Target: ester cyclase from Microbacteriaceae (possibly a single domain of the protein).

Target sequence: MVQTQIHPPALRIMERMLTEGFAAGRTEVVDELCSPDIVEHQFDLAGTGAEALGKLKACMTAVHAAFPDLRFTVEDWTQTGDHDDAAPTIWVRARGAGTNTGPFLGAPTGLPVQFTVFDVARIEEGRIVEHWGVPDRFEVLVRTGRVAAGPR

Starting minibinder: MSEEEEEERERVLRIVFDSFTAYMKTVRAYLESAGGIDDSDEDVKELFSLIEEMVKANDEDEQRKLFARVIKALFELEEKALELR

A model of the two together, with the target as the first chain:
Amino acid sequence: MVQTQIHPPALRIMERMLTEGFAAGRTEVVDELCSPDIVEHQFDLAGTGAEALGKLKACMTAVHAAFPDLRFTVEDWTQTGDHDDAAPTIWVRARGAGTNTGPFLGAPTGLPVQFTVFDVARIEEGRIVEHWGVPDRFEVLVRTGRVAAGPR
Amino acid sequence: MSEEEEEERERVLRIVFDSFTAYMKTVRAYLESAGGIDDSDEDVKELFSLIEEMVKANDEDEQRKLFARVIKALFELEEKALELR
Repeated sequence: MVQTQIHPPALRIMERMLTEGFAAGRTEVVDELCSPDIVEHQFDLAGTGAEALGKLKACMTAVHAAFPDLRFTVEDWTQTGDHDDAAPTIWVRARGAGTNTGPFLGAPTGLPVQFTVFDVARIEEGRIVEHWGVPDRFEVLVRTGRVAAGPR
Repeated sequence: MSEEEEEERERVLRIVFDSFTAYMKTVRAYLESAGGIDDSDEDVKELFSLIEEMVKANDEDEQRKLFARVIKALFELEEKALELR
């Protein structure tokens, strides 16, 4: 039997952000796993410190409300930057899946959604100190019929 | 550059390339539709250019900076697509 690779602590932090925060709407995970001095580069959440953390909590609440059954599967990851006492950087691609039963850029559609997220975070002392993320919101728009996709 | 650093760079390039290949499938599907945006659009050109630069980048700090720009470009394209529907 092939053994599953053990997930390092930095990956576990990102998994908790995805599953407890975005999927389950438990915004307290932000206080547990993020530095109070975080630097956020994701365009719609950009900022530092308390401002960035507040935007992140609001985003988690909105995503959970839009897709209450949301689940994530980690598809790939790598960890870099820990070989010279540097804080590790964790790179994660995950696949989200759920049903659009709450508001999201309009009224609920009831349609299933799947989408990719790619997240990068620098971790110091068990906390996210710097984050970059790109959810494929375009895929959600296409799957919910809010924009067209493919030839007619 | 040490052998270990080269291996890290290769792992980063692989995950970046694979991740943005997935995103580009969605963008291409939209461009082929009657969505009102085609591949001559300046925001589409910028997005493809940034992704290409990010995939070709040879150090992690440069890749992270380009990543922030890709994120912005994707959100701008999304906004444009919503305005046209």

All structures and outcomes here are computed rather than measured, and real binding may differ.

## Round 1: Met54Leu

Met54, in the binder's second helix, has no consistent contact with the target. The way I see it, Met54Leu is a predicted gain for binding, and it is carried forward.

Leu54 stays clear of the target too. Elsewhere, binder Arg11 loses a hydrogen bond to the target's Gln79 backbone, and binder Arg64 leaves target Trp91. The contacts do not explain the gain, though leucine may help the binder's own helices fit together.

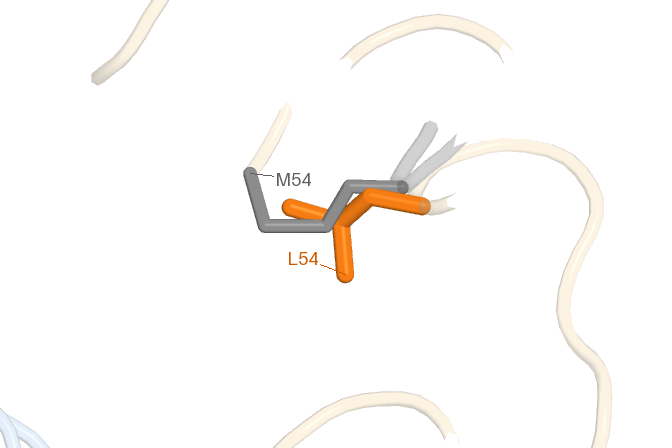
Met54Leu, with no target residue near enough to draw; close-ups show the old side chain in gray, the new in orange and target residues in blue. Dashes in these pictures mark polar contacts in a single prediction; the text counts only contacts that most of the models share.

## Round 2: Leu74Ile

Leu74, in the binder's third helix, only grazes target Val134. The Leu74Ile variant is predicted to perform worse against the target than the best design so far, and is dropped.

Ile74 grazes the same valine. Binder Glu78 and Arg85 gain contacts, but binder Tyr23 loses both its contact with target Thr116 and its hydrogen bond to the target's Phe118 backbone. Isoleucine branches close to the backbone and suits a helix less well than leucine, which may shift how the binder sits.

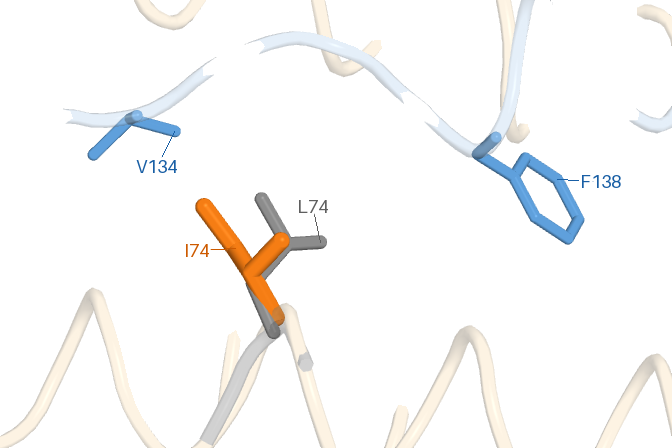
Leu74Ile beside target Val134 and Phe138.

## Round 3: Glu60Thr

Glu60, in the third helix, lies against target Thr80 and hydrogen-bonds to it. With Glu60Thr, the modelled complex seems much more loosely bound, so glutamate stays.

Thr60 only brushes target Thr80 and Thr89, and binder Tyr23 loses the same contacts as in round 2. Threonine is probably too short to keep the hydrogen bond, and a new one from binder Arg64 to target Thr89 does not compensate.

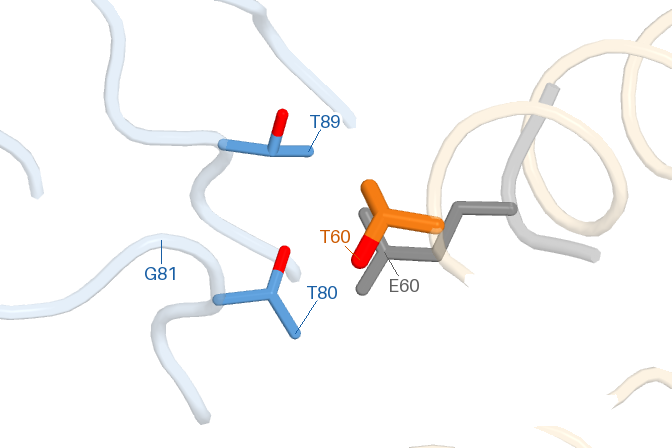
Glu60Thr with target Thr80, Gly81 and Thr89.

## Round 4: Ala68Lys/Leu74Pro/Phe75Leu

All three positions are in the third helix. Ala68 lightly touches target His41 and Trp132, Leu74 grazes Val134, and Phe75 covers Phe43, Asp44, Pro135 and Arg137. Predicted affinity for this variant goes down sharply, and it is set aside.

Lys68 finds no lasting partner, Pro74 rests on target Val134, and Leu75 keeps only Phe43. Binder Arg14 also loses its salt bridge to target Asp76. A proline within a helix and the loss of a broad aromatic ring are both plausible causes, but this round cannot separate the mutations.

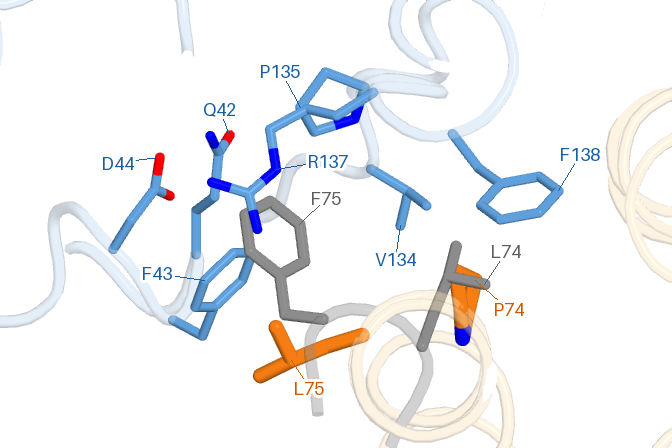
Phe75Leu and Leu74Pro with target Phe43, Asp44, Val134, Pro135 and Arg137.

## Round 5: Phe67Tyr

Phe67, in the third helix, sits on a hydrophobic patch formed by target Phe118, Val120, Trp132 and Val134. With Phe67Tyr, the model suggests the binder may well hold the target far less avidly. Phenylalanine is kept.

Tyr67 reaches target Trp91 and gives up Val134, with no hydrogen bond to the target. The likely cost is a polar hydroxyl pushed into nonpolar surroundings, where nothing repays the loss of its water.

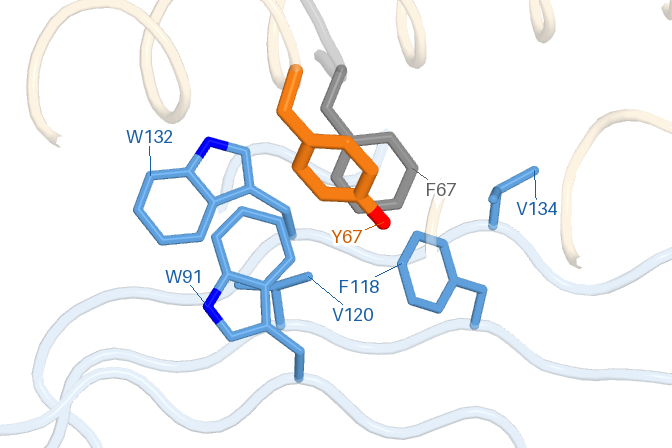
Phe67Tyr among target Trp91, Phe118, Val120, Trp132 and Val134.

## Round 6: Glu8Asp/Val16Arg/Ile71Val

In the first helix, Glu8 touches target Thr80 and hydrogen-bonds to the Gly81 backbone, while Val16 lies on Trp91 and Phe118. In the third, Ile71 spans target Gln42, Phe43 and Trp132 through Val134. The variant's predicted interaction loses a great deal of strength against the best design so far, and it is discarded.

No reliable binding arrangement emerges, so its contacts are unknown. A charged arginine on the aromatic patch is my main suspect, although the shorter side chains at 8 and 71 could also contribute.

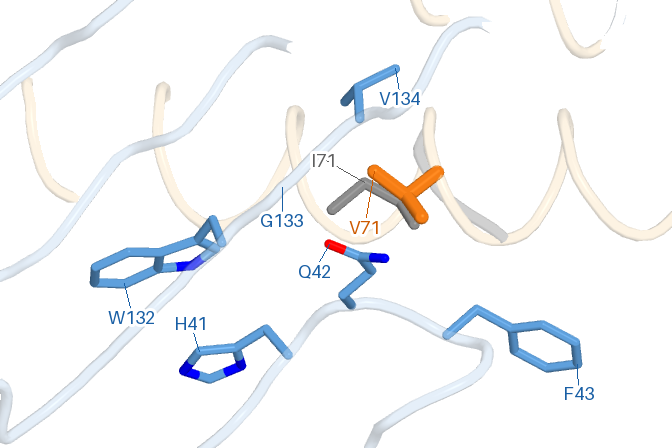
Ile71Val with target Gln42, Phe43, Trp132, Gly133 and Val134.

## Round 7: Glu8Asp/Arg64Asp/Glu78Leu

Glu8 meets target Thr80 and Gly81. In the third helix, Arg64 leans on target Trp132 and shares a backbone hydrogen bond with it. Glu78 forms a salt bridge with target Arg137 and touches Phe138, though it also lies near the like-charged Asp136. As I read the prediction, this trio is a large loss for binding, and it goes no further.

The model cannot place the binder with confidence. Leucine cannot form the salt bridge, and aspartate lacks arginine's reach and positive charge, but the share of each mutation is unknown.

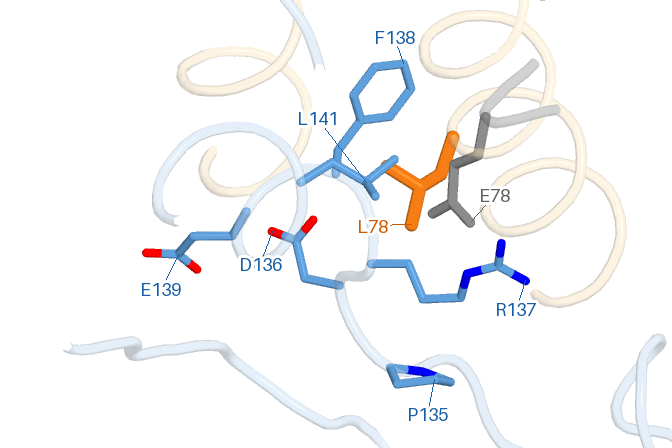
Glu78Leu, laid onto the earlier design's pose, near target Asp136, Arg137 and Phe138.

## Round 8: Ile15Val/Ala68Asn/Glu78Gln

Ile15, in the first helix, contacts target Asp76, Trp77, Trp91, Val92 and Phe118. Ala68 sits lightly by target His41 and Trp132, and Glu78 pairs with Arg137. In the model, the variant performs far worse against the target than the best design so far, which stands.

The binder's position is again uncertain. Glutamine removes the charge facing target Arg137, asparagine adds polar bulk at 68, and valine trims a hydrophobic contact. Any of these could matter.

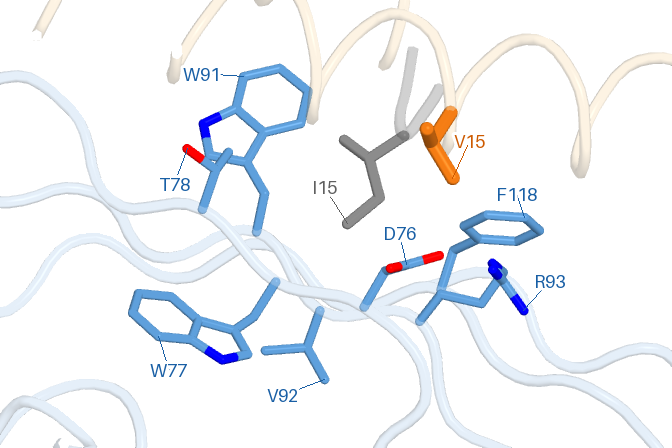
Ile15Val with target Asp76, Trp77, Trp91, Val92 and Phe118.

## Round 9: Phe67His

Phe67 rests on target Phe118, Val120, Trp132 and Val134. With Phe67His, the predicted complex seems far more loosely bound, and the mutation is rejected.

There is no dependable pose to inspect. Histidine is smaller than phenylalanine and tyrosine is larger, yet both bring polar atoms and both fare badly. That suggests this patch wants a purely nonpolar ring.

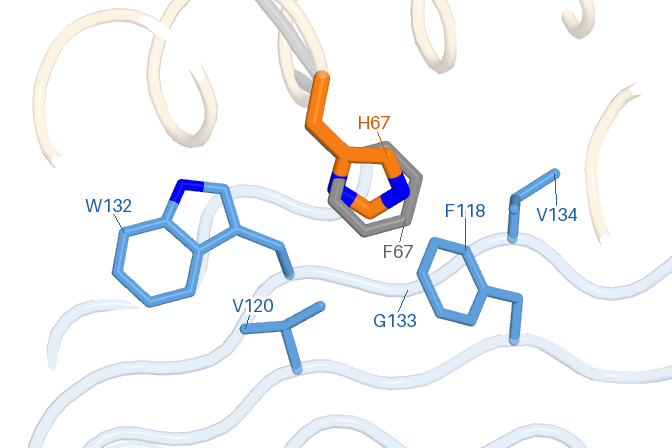
Phe67His with target Phe118, Val120, Trp132 and Val134.

## Round 10: Leu77Ile

Leu77, in the third helix, lies against target Phe138. Predicted affinity for the Leu77Ile variant goes down, so leucine remains.

Ile77 only skims the ring, and hydrogen bonds gained by binder Arg11 and Glu60 do not rescue it. Shape seems to matter here: leucine's branch lies farther from the backbone, where it can better meet Phe138.

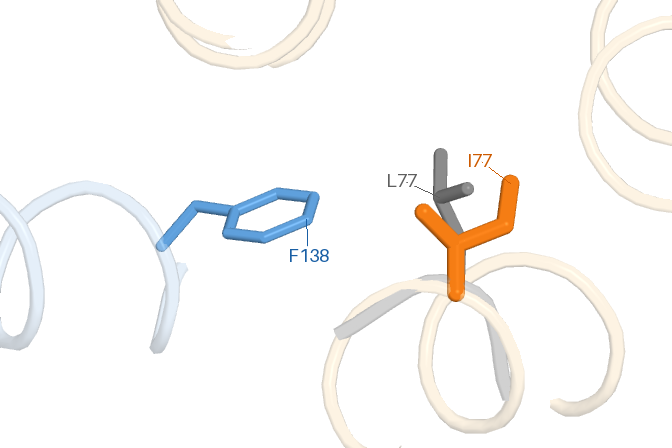
Leu77Ile next to target Phe138.

## Round 11: Ile15Arg

Ile15 fits against target Asp76, Trp77, Trp91, Val92 and Phe118. With Ile15Arg, the binder may well bind much less avidly, according to the prediction, and the mutation is not kept.

Arg15 makes a salt bridge with target Asp76 but abandons the hydrophobic contacts. The first helix appears to shift: binder Arg11 leaves target Thr78, Val12 moves there from Trp91, and binder Leu13 and Phe17 meet Trp91 instead. An ion pair is probably poor payment for the original nonpolar fit.

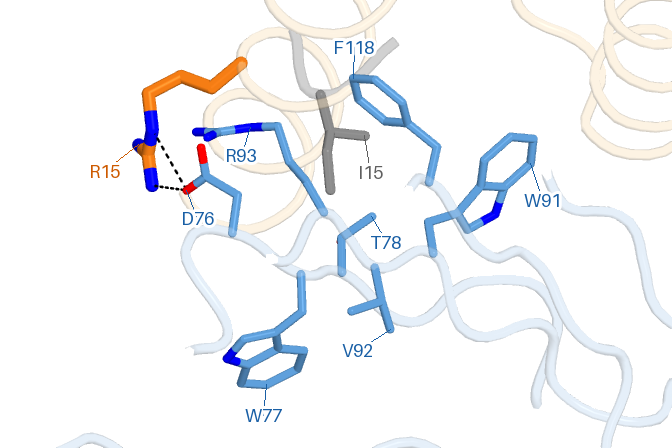
Ile15Arg with target Asp76, Trp77, Trp91, Val92 and Phe118.

## Round 12: Arg85Ile

Arg85, the binder's last residue, makes only glancing contact with target Arg146. The modelled interaction of Arg85Ile is much weaker than that of the best design so far, so arginine stays.

Ile85 actually makes fuller contact, with target Arg146 and Val147. Meanwhile, binder Arg64 loses its backbone hydrogen bond to target Trp132, and binder Glu79 loses a salt bridge to target Arg137. These changes do not clearly account for so large a drop.

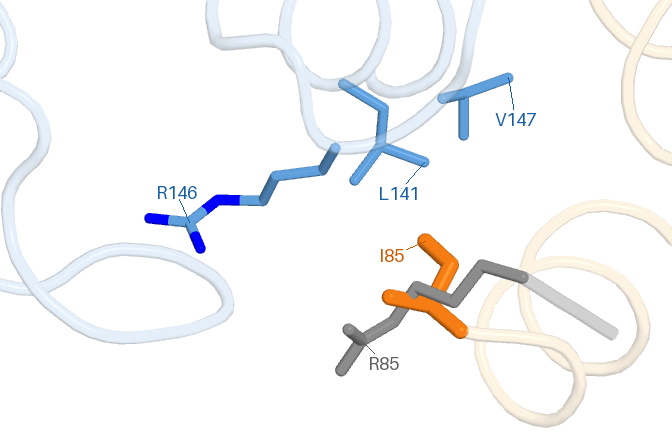
Arg85Ile with target Leu141, Arg146 and Val147.

## Round 13: Arg11Phe

Arg11, in the first helix, lies along target Thr78 and hydrogen-bonds to it. To my eye, Arg11Phe is a major predicted loss for binding, and it is left behind.

The model settles on no trustworthy placement. A rigid, bulky, nonpolar ring may be a poor match for the polar surface around target Thr78.

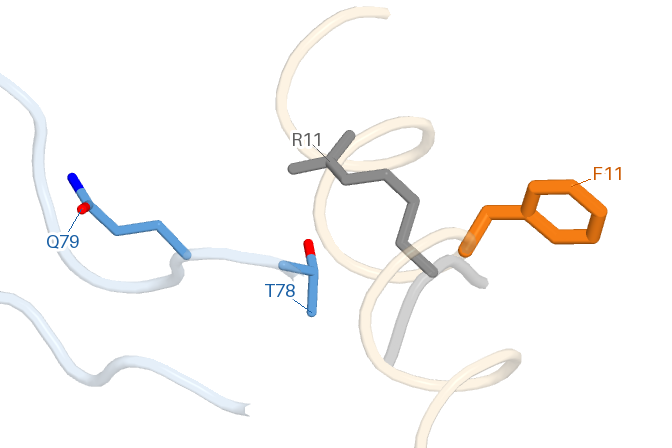
Arg11Phe, laid onto the earlier design's pose, beside target Thr78 and Gln79.

## Round 14: Arg11Asn/Ile15Val/Ile71Met

Arg11 hydrogen-bonds to target Thr78, and Ile15 contacts Asp76, Trp77, Trp91, Val92 and Phe118. Ile71 lies across target Gln42, Phe43 and Trp132 through Val134. This variant is predicted to perform better against the target than the best design so far, and all three mutations are carried forward.

Asn11 still touches target Thr78, without the hydrogen bond. Val15 keeps Trp77, Trp91 and Phe118 and adds Thr78. Met71 keeps Phe43 and Val134 and extends to Pro135 and Arg137. Binder Tyr30 and Ala81 also gain contacts, with target Ala148 and Val147 respectively.

Smaller side chains on the first helix and a flexible one on the third may let the binder settle more snugly, but none can be credited alone. Ile15Val was also present in round 8, so its companions evidently matter. The Arg64 and Glu79 bonds lost in round 12 disappear here too, which argues against blaming them for that result.

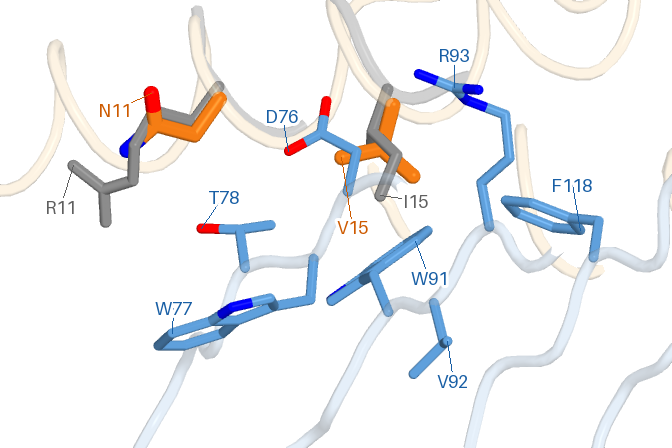
Ile15Val and Arg11Asn with target Trp77, Thr78, Trp91 and Phe118.

## Round 15: Glu4Leu/Val12Ala/Phe75Glu

In the first helix, Glu4 touches target His83 and Val12 touches Trp91. Phe75 covers target Phe43, Asp44 and Arg137. With these mutations, the computed complex seems far more loosely bound, and none is adopted.

No credible pose is found. Alanine offers less surface to target Trp91, and glutamate replaces a ring with a negative charge near Asp44. Both are possible causes, and Glu4Leu cannot be cleared.

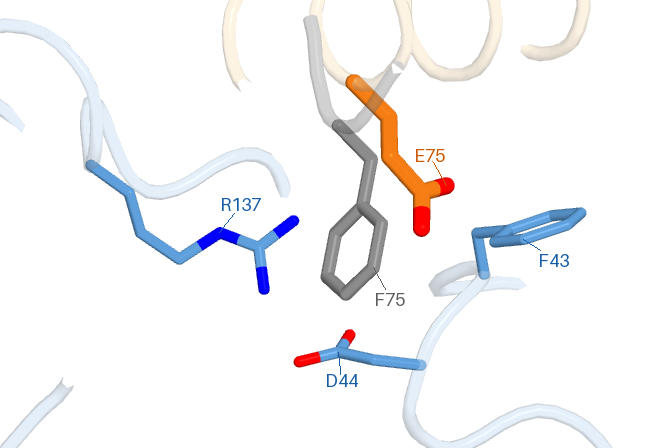
Phe75Glu with target Phe43, Asp44 and Arg137.

## Round 16: Tyr23Met/Tyr30Ala/Phe75Glu

In the first helix, Tyr23 contacts target Thr116, Val134 and Asp136 and hydrogen-bonds to the backbone of Phe118 and Val134. Tyr30 lies on target Phe138, Val147 and Ala148, and Phe75 on Phe43, Asp44 and Arg137. Predicted affinity for the variant falls steeply, and the round 14 design stands.

Met23 touches target Phe118 and Asp136 but makes neither hydrogen bond, and Ala30 retains only Phe138. Glu75 still touches Phe43 and gains a salt bridge to Arg137, but sits near the like-charged Asp44. Removing these aromatic rings together probably costs more than the ion pair returns.

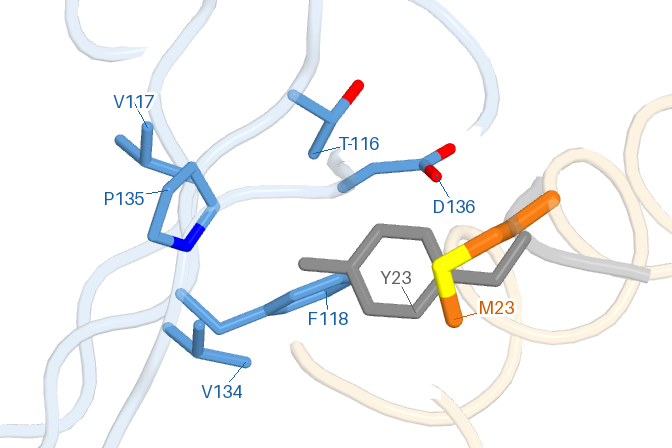
Tyr23Met with target Thr116, Phe118, Val134 and Asp136.

## The best design

The best design overall is Arg11Asn/Ile15Val/Met54Leu/Ile71Met, from rounds 1 and 14. Its predicted binding is far better than the starting design's, and its interface is modelled with confidence.

Final sequence: MSEEEEEERENVLRVVFDSFTAYMKTVRAYLESAGGIDDSDEDVKELFSLIEELVKANDEDEQRKLFARVMKALFELEEKALELR

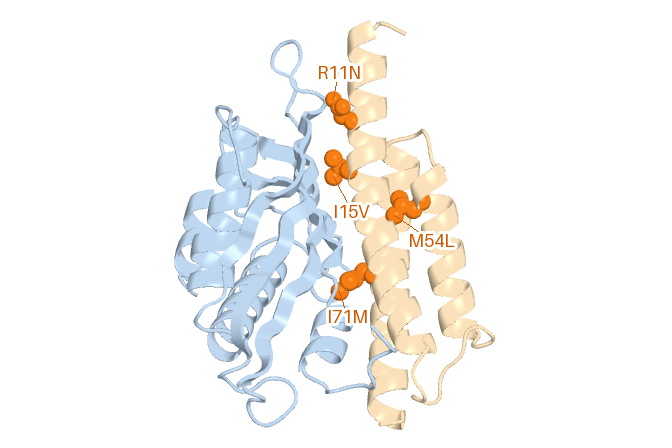
The final complex, with the target in pale blue, the binder in pale orange and side chains that differ from the start as orange spheres.

## What this target wants

The predictions favor a binder whose first and third helices cover the target's Trp91, Phe118, Val120, Trp132 and Val134 with nonpolar side chains. Binder position 67 does best as phenylalanine, and position 15 as a compact aliphatic residue, supported by Val12, Val16 and Phe20. Leu77 suits target Phe138, and leucine is also preferred at 74 and, away from the interface, at 54. Asn11, Val15 and Met71 are favored as a set.

Among the polar contacts, the predictions favor Glu60 for its reach to target Thr80, and Arg85 over isoleucine. Tyr23 with its backbone hydrogen bonds, Tyr30, Phe75, Arg64 and the salt bridge from Glu78 to target Arg137 also look worth keeping, though they were only changed in combinations.

The predictions disfavor polar rings at 67, arginine at 15, phenylalanine at 11 and isoleucine at 74 or 77. They also caution against giving up a good hydrophobic fit for a new salt bridge.